Mutations in a minibinder against a halobacterial putative hydrolase

The target is a putative metal-dependent hydrolase from Halobacteria, or possibly one domain of it. The site is mostly strand and loop, with a little helix, and offers hydrophobic side chains, exposed backbone and several charged residues.

Target sequence: MRDLTHQIETEMQTYPGDPAVTVSSATTVEADGAAVERVELGSHTGTHVDAPAHVIPDGRTLDTFELDAFAFDAVRVDCRALGAREAIPAALVPTGTDADCVVFDTGWADHWGTPRYRDHPYLSPEAGEACAEAGVAVATDTLSPDPTPPADADESDDAGDTTDAPVHEAVLGAGQLIVENLTGLGGLRRFELRALPLALAGDGAPVRAAAVESSATDSVGSR

Starting binder sequence: GAAADGGVSAAERERFLDALREYYEWIFSDDMSAEEREEHIQALADDFIQSGKYRAWLEIYLNQ

Modelled complex:
């Protein structure tokens, strides 16, 4: 099993405008006999899953999905040749797959916690429509499958474009889930993506994301 | 490769198609026909070539 999750920590990177993250001591072993932390975070913090309710009026909430919906038969699509703010073309969407989730690996997880992370590749509107038509969930190692505002958005003409989220609308509008901010995807092909959310009845929740490879080799133990 | 055909020779394009066929072999469902698989692979290769980054894409898929 491989961990695909970013650590939750105070002042971690968030989507622009989302709630800040704090982790603080509520009690300590020394003073109180037990350690407890207080955690404050938004529902779309770090590695997380989006429900249709995130952007679709009267869309399904997380609690309406069976738990098995968060264990995906996933395929990794390698997008690492794309540079900053380049669009993932519809041709990369495997229209003939029997997988239920397509994981777009951009390599942008390497920029996590930096301003450059916001300049991630994104799914073209046509790629989002292809995913919706295929009836697949979408997962990425980026802040969003749509463009994120650049760090200097007030100096950019594209500020209005970043409020336009055609991939969220297409995929969530089709009743599918989105998993964002994955990490550690290198070398995966076909695998079970386990992204079980906190049991929140809302628009999204943080997950502990993990990969279980169905075709894992025993060669590691044979020497 | 010849610049007249977008900077990609026929031999280079065929190498790229072979790399994509090998990578996508495990992605396509068993129900997808050989013709449908080939059409998808051809469209993908053409898109990568039109992007002007096919050599970067080829390197990625050969190192899978």
């Amino acid at each position: 099993m491989r961990d695909l999750t970013h650590q939750i920590e105070t002042e971690m990177q968030t989507y622009p405008g989302d709630p800040a993250v704090t982790v603080s001591s509520a009690t300590t072993v020394e003073a109180d006999g037990a350690a407890v932390e207080r955690v404050e975070l938004g529902s779309h913090t770090g590695t997380h899953v989006d429900a249709p309710a995130h952007v679709i009026p009267d869309g399904r909430t997380l609690d309406t999905f069976e738990l098995d919906a968060f264990a995906f038969d996933a395929v990794r699509v390698d997008c690492r040749a794309l540079g900053a703010r380049e669009a993932i073309p519809a041709a990369l969407v495997p229209t003939g797959t029997d997988a239920d989730c397509v994981v777009f690996d951009t390599g942008w997880a390497d920029h996590w916690g930096t301003p450059r992370y916001r300049d991630h590749p994104y799914l073209s509107p046509e790629a989002g429509e292809a995913c919706a038509e295929a009836g697949v969930a979408v997962a990425t190692d980026t802040l969003s499958p749509d463009p994120t505002p650049p760090a200097d958005a007030d100096e950019s003409d594209d500020a209005g474009d970043t409020t336009d989220a055609p991939v969220h609308e297409a995929v969530l509008g089709a009743g599918q889930l989105i998993v964002e901010n994955l990490t550690g995807l290198g070398g995966l092909r076909r695998f079970e993506l386990r992204a079980l959310p906190l049991a929140l009845a809302g628009d999204g929740a943080p997950v502990r994301a993990a990969a279980v490879e169905s075709s894992a080799t025993d060669s590691v133990g044979s020497r | 490769g010849a610049a007249a055909d977008g900077g990609v020779s026929a031999a280079e394009r065929e190498r790229f198609l072979d790399a994509l066929r090998e990578y996508y072999e495990w992605i396509f469902s068993d129900d997808m026909s050989a013709e449908e698989r080939e059409e998808h692979i051809q469209a993908l290769a053409d898109d990568f070539i039109q992007s002007g980054k096919y050599r970067a894409w080829l390197e990625i898929y050969l190192n899978q």

The binder has three helices. Helix 1 and the loop after it meet target Val75, Arg76, Arg189 and the loop from Pro94 to Asp98. Helix 2 rests on target Ala91 and Leu92, while helix 3 follows the stretch from Arg76 to Glu86. All structures and binding effects described here are inferred by computation, not observed. Each mutant is compared with the baseline, the best design up to that point.

The first mutant has lysine in place of Ala56, in binder helix 3, and its predicted engagement of the target is reduced. Alanine only grazes target Ala81. The mutant cannot be placed reliably on the target, so contacts do not explain the loss, and the starting design remains the baseline.

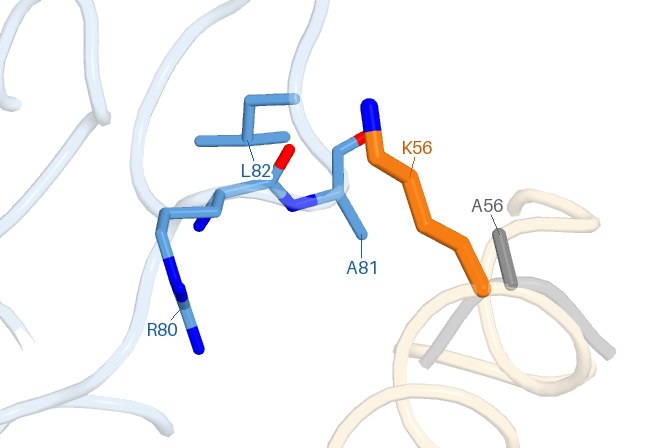
Lysine (orange) in place of Ala56 (gray), laid onto the earlier design's pose, with target Arg80, Ala81 and Leu82 in blue. Throughout, dashed lines are the polar contacts of just the one model drawn; the description keeps to bonds found in a majority of the models.

With arginine in place of Trp26, in helix 1, the binder may well bind less avidly, according to the prediction. Tryptophan lies against target Arg189, whereas the mutant has no dependable binding mode. A positive charge beside that arginine is plausibly repelled. The mutation is dropped.

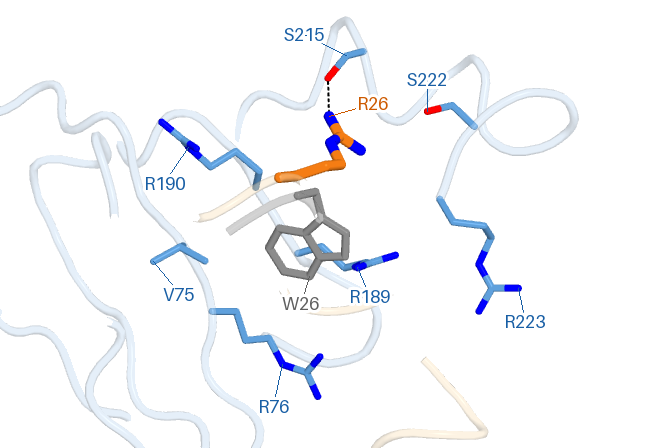
Arginine in place of Trp26, with target Val75, Arg76, Arg189 and Arg190.

Isoleucine in place of Phe28, in the loop after helix 1, gives a binder predicted to be looser than the baseline. The phenylalanine covers target Gly96, and a flat ring may suit that bare backbone better than a branched side chain. The mutant's position is too uncertain to confirm this, and Phe28 stays.

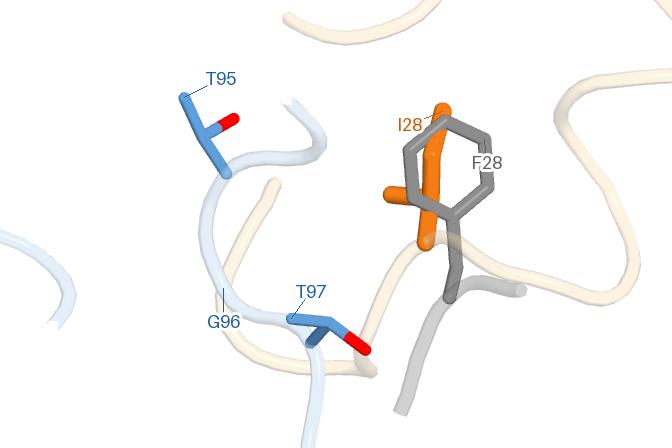
Isoleucine in place of Phe28, with target Thr95, Gly96 and Thr97.

Valine in place of Trp26 probably leaves the binder attached more tightly, as modelled. Valine keeps the contact with target Arg189 and adds both packing and a hydrogen bond from its backbone to Arg190. Binder Glu22 and Trp57 gain hydrogen bonds to target Arg189 and Asp78, respectively, although binder Leu44 and Trp57 lose some packing. The smaller side chain may let helix 1 settle closer. This mutant becomes the baseline.

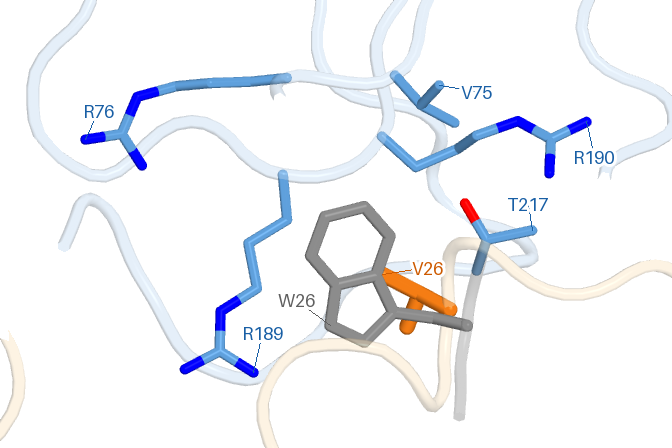
Valine in place of Trp26, with target Val75, Arg76, Arg189 and Arg190.

The next mutant has alanine in place of both Leu44 and Asp47, in helix 2, and lysine in place of Ala56. Its predicted grip tightens greatly. Position 44 goes from packing against target Leu92 to brushing it, position 47 still skims target Pro89 and Ala91, and Lys56 now rests on target Ala81. Binder Tyr23 loses a hydrogen bond to target Asp78, and binder Ile60 leaves Ala81. These contacts hardly explain so large a gain, though alanine may stabilize helix 2. No single mutation can be credited, and Lys56 alone was unfavorable in the starting design. All three are carried forward.

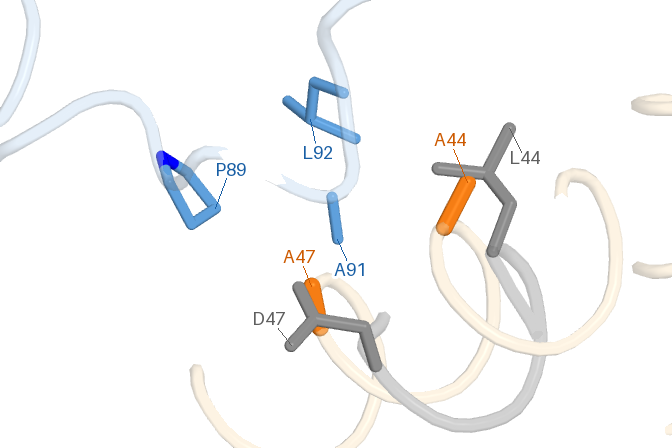
Alanine in place of Leu44 and Asp47, with target Pro89, Ala91 and Leu92.

Asparagine in place of Ser29, in the loop after helix 1, reduces computed engagement. Both residues hydrogen-bond to the backbone of target Gly96 and touch Thr97 and Asp98, and asparagine adds a bond between the two backbones. Other contacts appear elsewhere, while binder His40 loses its packing against target Pro94. The contacts give no clear reason for the decline, and serine is retained.

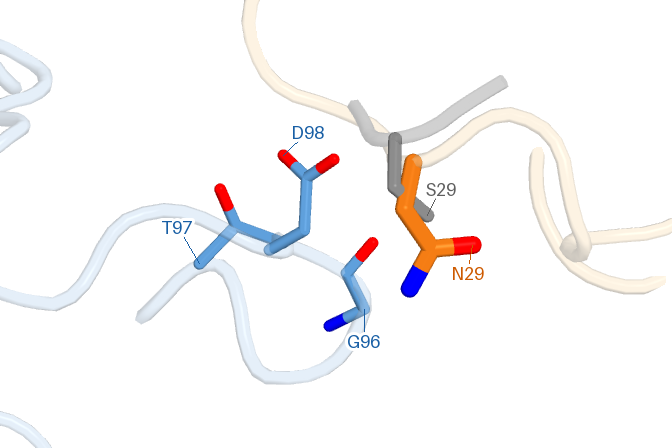
Asparagine in place of Ser29, with target Gly96, Thr97 and Asp98.

With arginine in place of Val26, leucine in place of Ala43 and glutamate in place of Phe48, the binder is expected to bind far less avidly. In the baseline, Val26 meets target Arg189, while on helix 2 Ala43 grazes target Ala91 and Phe48 covers Leu92. No reliable complex emerges. Charge repulsion at position 26 and an acid facing a leucine are both plausible causes, and the set is discarded.

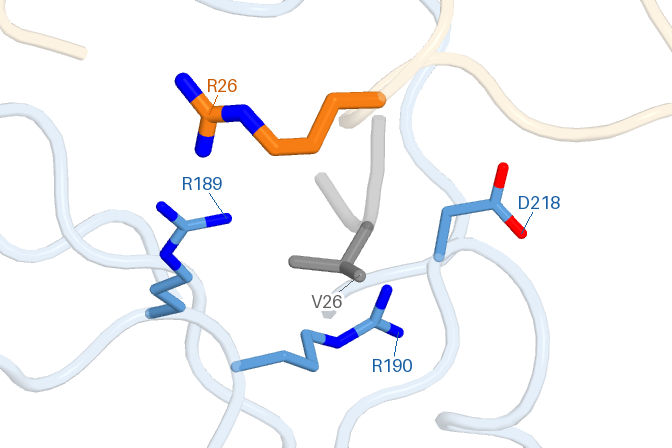
Arginine in place of Val26, with target Arg189, Arg190 and Asp218.

Tryptophan in place of Tyr23, in helix 1, yields a binder predicted to be far looser than the baseline. Tyrosine hydrogen-bonds to the backbone and side chain of target Arg76 and lies against Asp78 and Arg189. The mutant finds no convincing placement, perhaps because the larger ring lacks the hydroxyl and fits this polar spot poorly. The baseline stands.

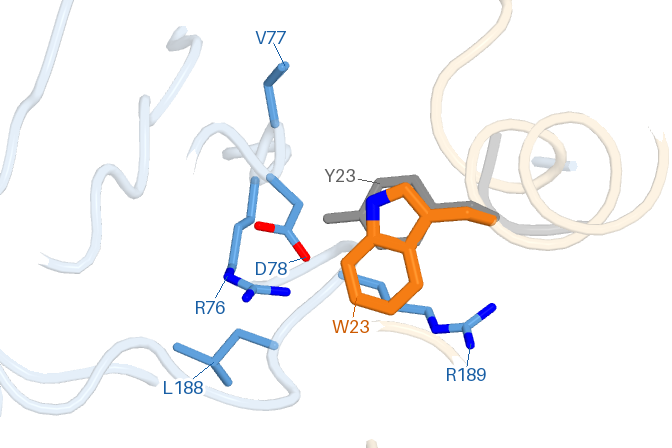
Tryptophan in place of Tyr23, with target Arg76, Val77, Asp78 and Arg189.

Methionine in place of Lys53, in helix 3, probably leaves the modelled binder less tightly bound. Lysine touches target Ala81 and forms a salt bridge with Glu86, whereas neutral methionine only leans on target Leu82. Binder Tyr23 also trades its hydrogen bonds with target Arg76 for ones with Asp78 and Arg189. The lost charge pair is a likely cause, and Lys53 is kept.

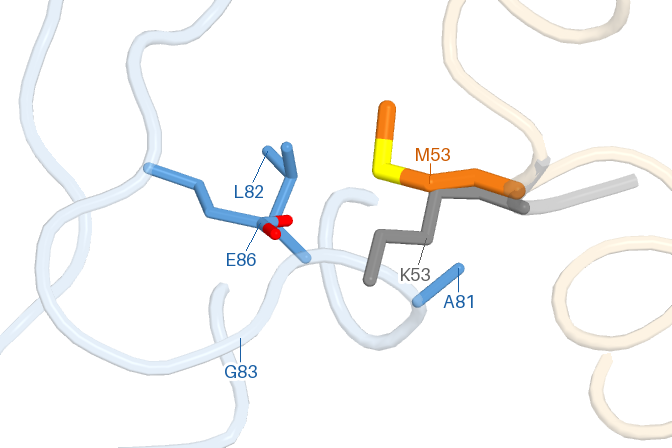
Methionine in place of Lys53, with target Ala81, Leu82 and Glu86.

Another mutant combines arginine in place of Tyr23, isoleucine in place of Val26 and threonine in place of Phe48. Its computed grip loosens sharply. The original residues engage target Arg76, Asp78, Arg189 and Leu92, but their replacements cannot be located with confidence. Arg23 may be repelled by the target's arginines, and Thr48 may be too small to cover Leu92. None is adopted.

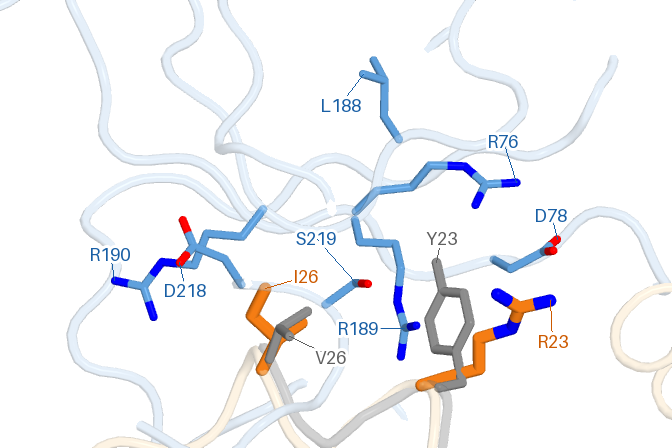
Arginine in place of Tyr23 and isoleucine in place of Val26, with target Arg76, Asp78, Arg189 and Arg190.

Histidine in place of Tyr23 improves predicted engagement. Histidine gives up tyrosine's contacts with target Arg189 and the Arg76 side chain, but hydrogen-bonds to the backbone of both Arg76 and Asp78 and nestles against Val77 and Asp78. Binder Lys56 also gains a bond to the backbone of target Ala81. A compact ring with two nitrogens seems well matched to this strand, and the mutant becomes the baseline.

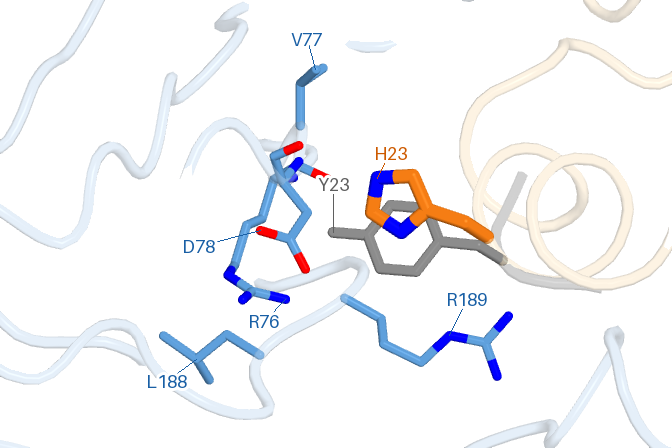
Histidine in place of Tyr23, with target Arg76, Val77, Asp78 and Arg189.

With tyrosine in place of Val26, the modelled binder may well bind less avidly. Tyrosine preserves valine's contacts with target Arg189 and Arg190 and bonds to the backbone of Arg76, but binder His23 loses its own bond to that backbone. The large ring may compete with its neighbor, and tryptophan likewise fared worse than valine here. Val26 stays.

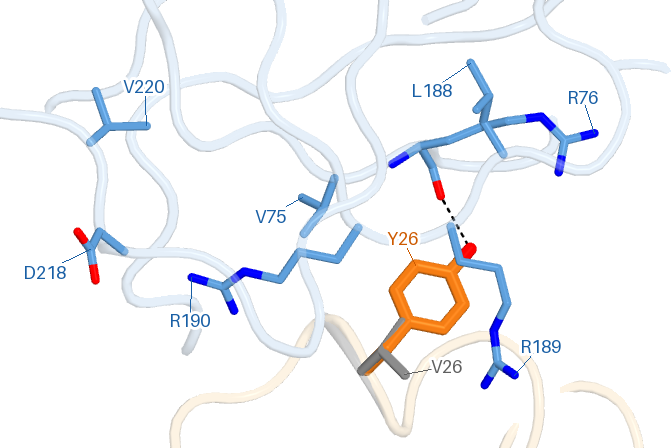
Tyrosine in place of Val26, with target Val75, Arg76, Arg189 and Arg190.

Tyrosine in place of His23, phenylalanine in place of Ile27 and asparagine in place of Phe28 together give a binder computed to be far looser. Tyr23 still bonds to the backbone of target Arg76 and Asp78. Phe27, at the end of helix 1, keeps isoleucine's contacts with target Val75 and Pro94 but lacks its backbone hydrogen bond to Thr97. Position 28 shifts its light touch from target Gly96 and Thr97 to Asp98 and Arg190. Binder Tyr24 loses its hold on target Leu92 and Pro94, and binder Ser29 a bond to Gly96. This suggests a disturbed fit along the target loop without singling out one mutation. All three are dropped.

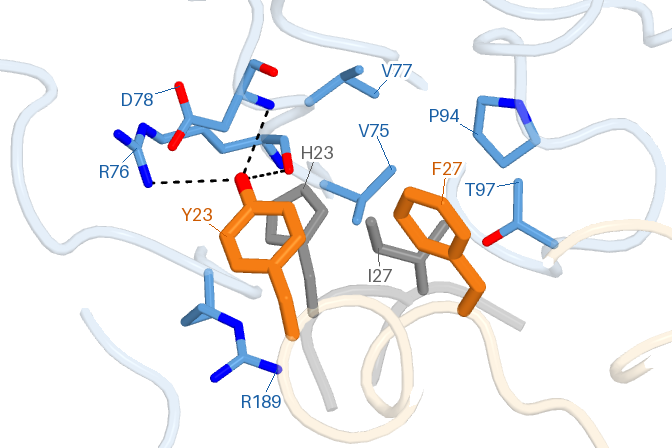
Phenylalanine in place of Ile27 and tyrosine in place of His23, with target Val75, Arg76, Asp78, Pro94 and Thr97.

Leucine in place of Val26, phenylalanine in place of Ile27 and histidine in place of Phe28 probably leave the binder far less tightly bound, by prediction. The baseline residues contact target Arg189, Arg190, Val75, Pro94 and Thr97, but the mutant has no trustworthy arrangement. Phe27 is shared with the previous mutant, hinting at crowding, though it is not tested alone. The baseline is unchanged.

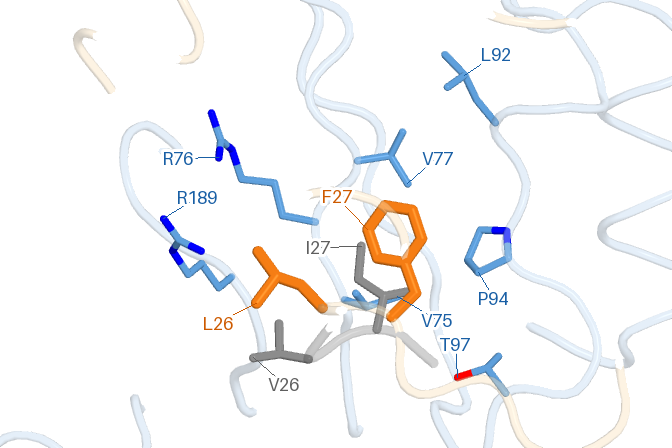
Phenylalanine in place of Ile27 and leucine in place of Val26, with target Val75, Pro94, Thr97 and Arg189.

With glutamate in place of Gln64, the binder's last residue, the predicted grip neither tightens nor loosens. Glutamine hydrogen-bonds to target Arg80. Glutamate forms salt bridges with target Arg76 and Arg80 and bonds to the backbone of Gly187, but also approaches the like charge of Asp78. That repulsion may offset the gains, and Gln64 remains.

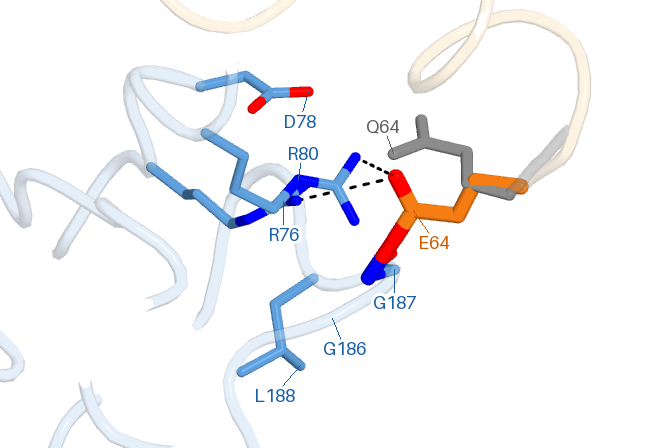
Glutamate in place of Gln64, with target Arg76, Asp78, Arg80 and Gly187.

Phenylalanine in place of His40, in helix 2, leaves computed engagement comparable to the baseline. Histidine skims the target from Ala91 to Thr95, while phenylalanine sits more fully against Ala91 through Pro94. The contacts do not explain why this added hydrophobic packing brings no benefit. His40 is retained.

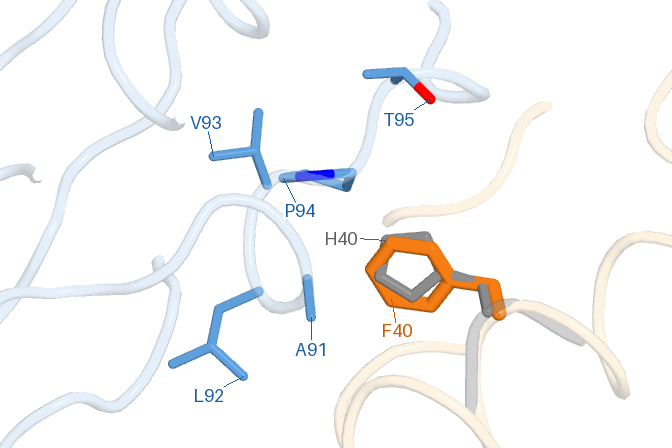
Phenylalanine in place of His40, with target Ala91, Leu92, Val93 and Pro94.

With leucine in place of Lys56, the binder is expected to bind much as before. Leucine keeps the packing against target Ala81 but loses lysine's hydrogen bond to its backbone, suggesting that neither that bond nor the charge is essential. Lys56 stays.

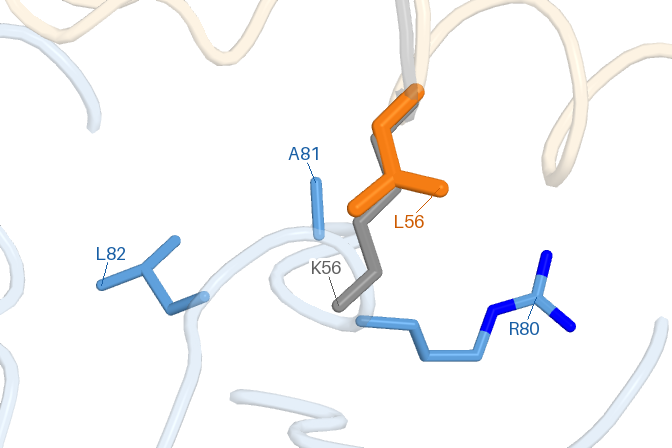
Leucine in place of Lys56, with target Arg80, Ala81 and Leu82.

The best design overall has histidine in place of Tyr23, valine in place of Trp26, alanine in place of Leu44 and Asp47, and lysine in place of Ala56. It is predicted to bind far better than the starting design, with a confidently modelled interface.

Final binder sequence: GAAADGGVSAAERERFLDALREHYEVIFSDDMSAEEREEHIQAAADAFIQSGKYRKWLEIYLNQ

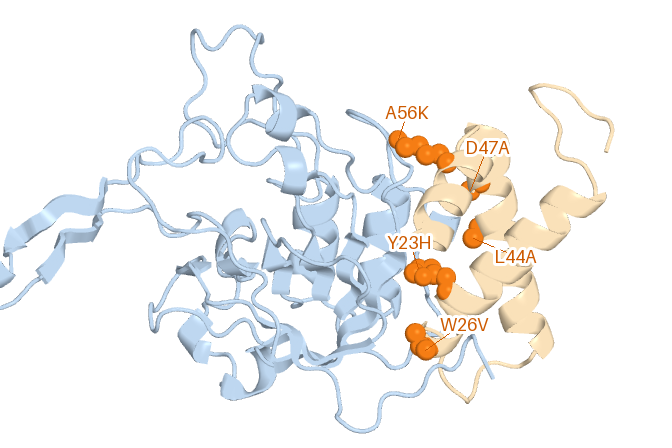
The whole final complex, with the target pale blue, the binder pale orange and the side chains that differ from the start as orange spheres.

For this target, the predictions favor hydrogen bonds to exposed backbone, supported by compact side chains on helix 1. Histidine at binder position 23 suits the target strand from Arg76 to Asp78, and a small hydrophobic valine at 26 suits target Arg189 and Arg190. Binder Tyr24, Ile27, Phe28 and Ser29 are best preserved along the target stretch from Leu92 to Asp98. On helix 2, the favored design keeps hydrophobic Phe48 over target Leu92 and has alanines at 44 and 47, although none of these is tested alone. On helix 3, it pairs positive Lys53 with target Glu86, sets Trp57 against target Asp78 and Ala81, and accepts lysine or leucine at 56.

The predictions disfavor tryptophan at binder position 23, arginine or large rings at 26, and loss of the salt bridge at 53. Combinations containing Arg23, Phe27 or a polar residue at 48 also fare poorly, while extra contacts from Phe40 or Glu64 bring no predicted gain.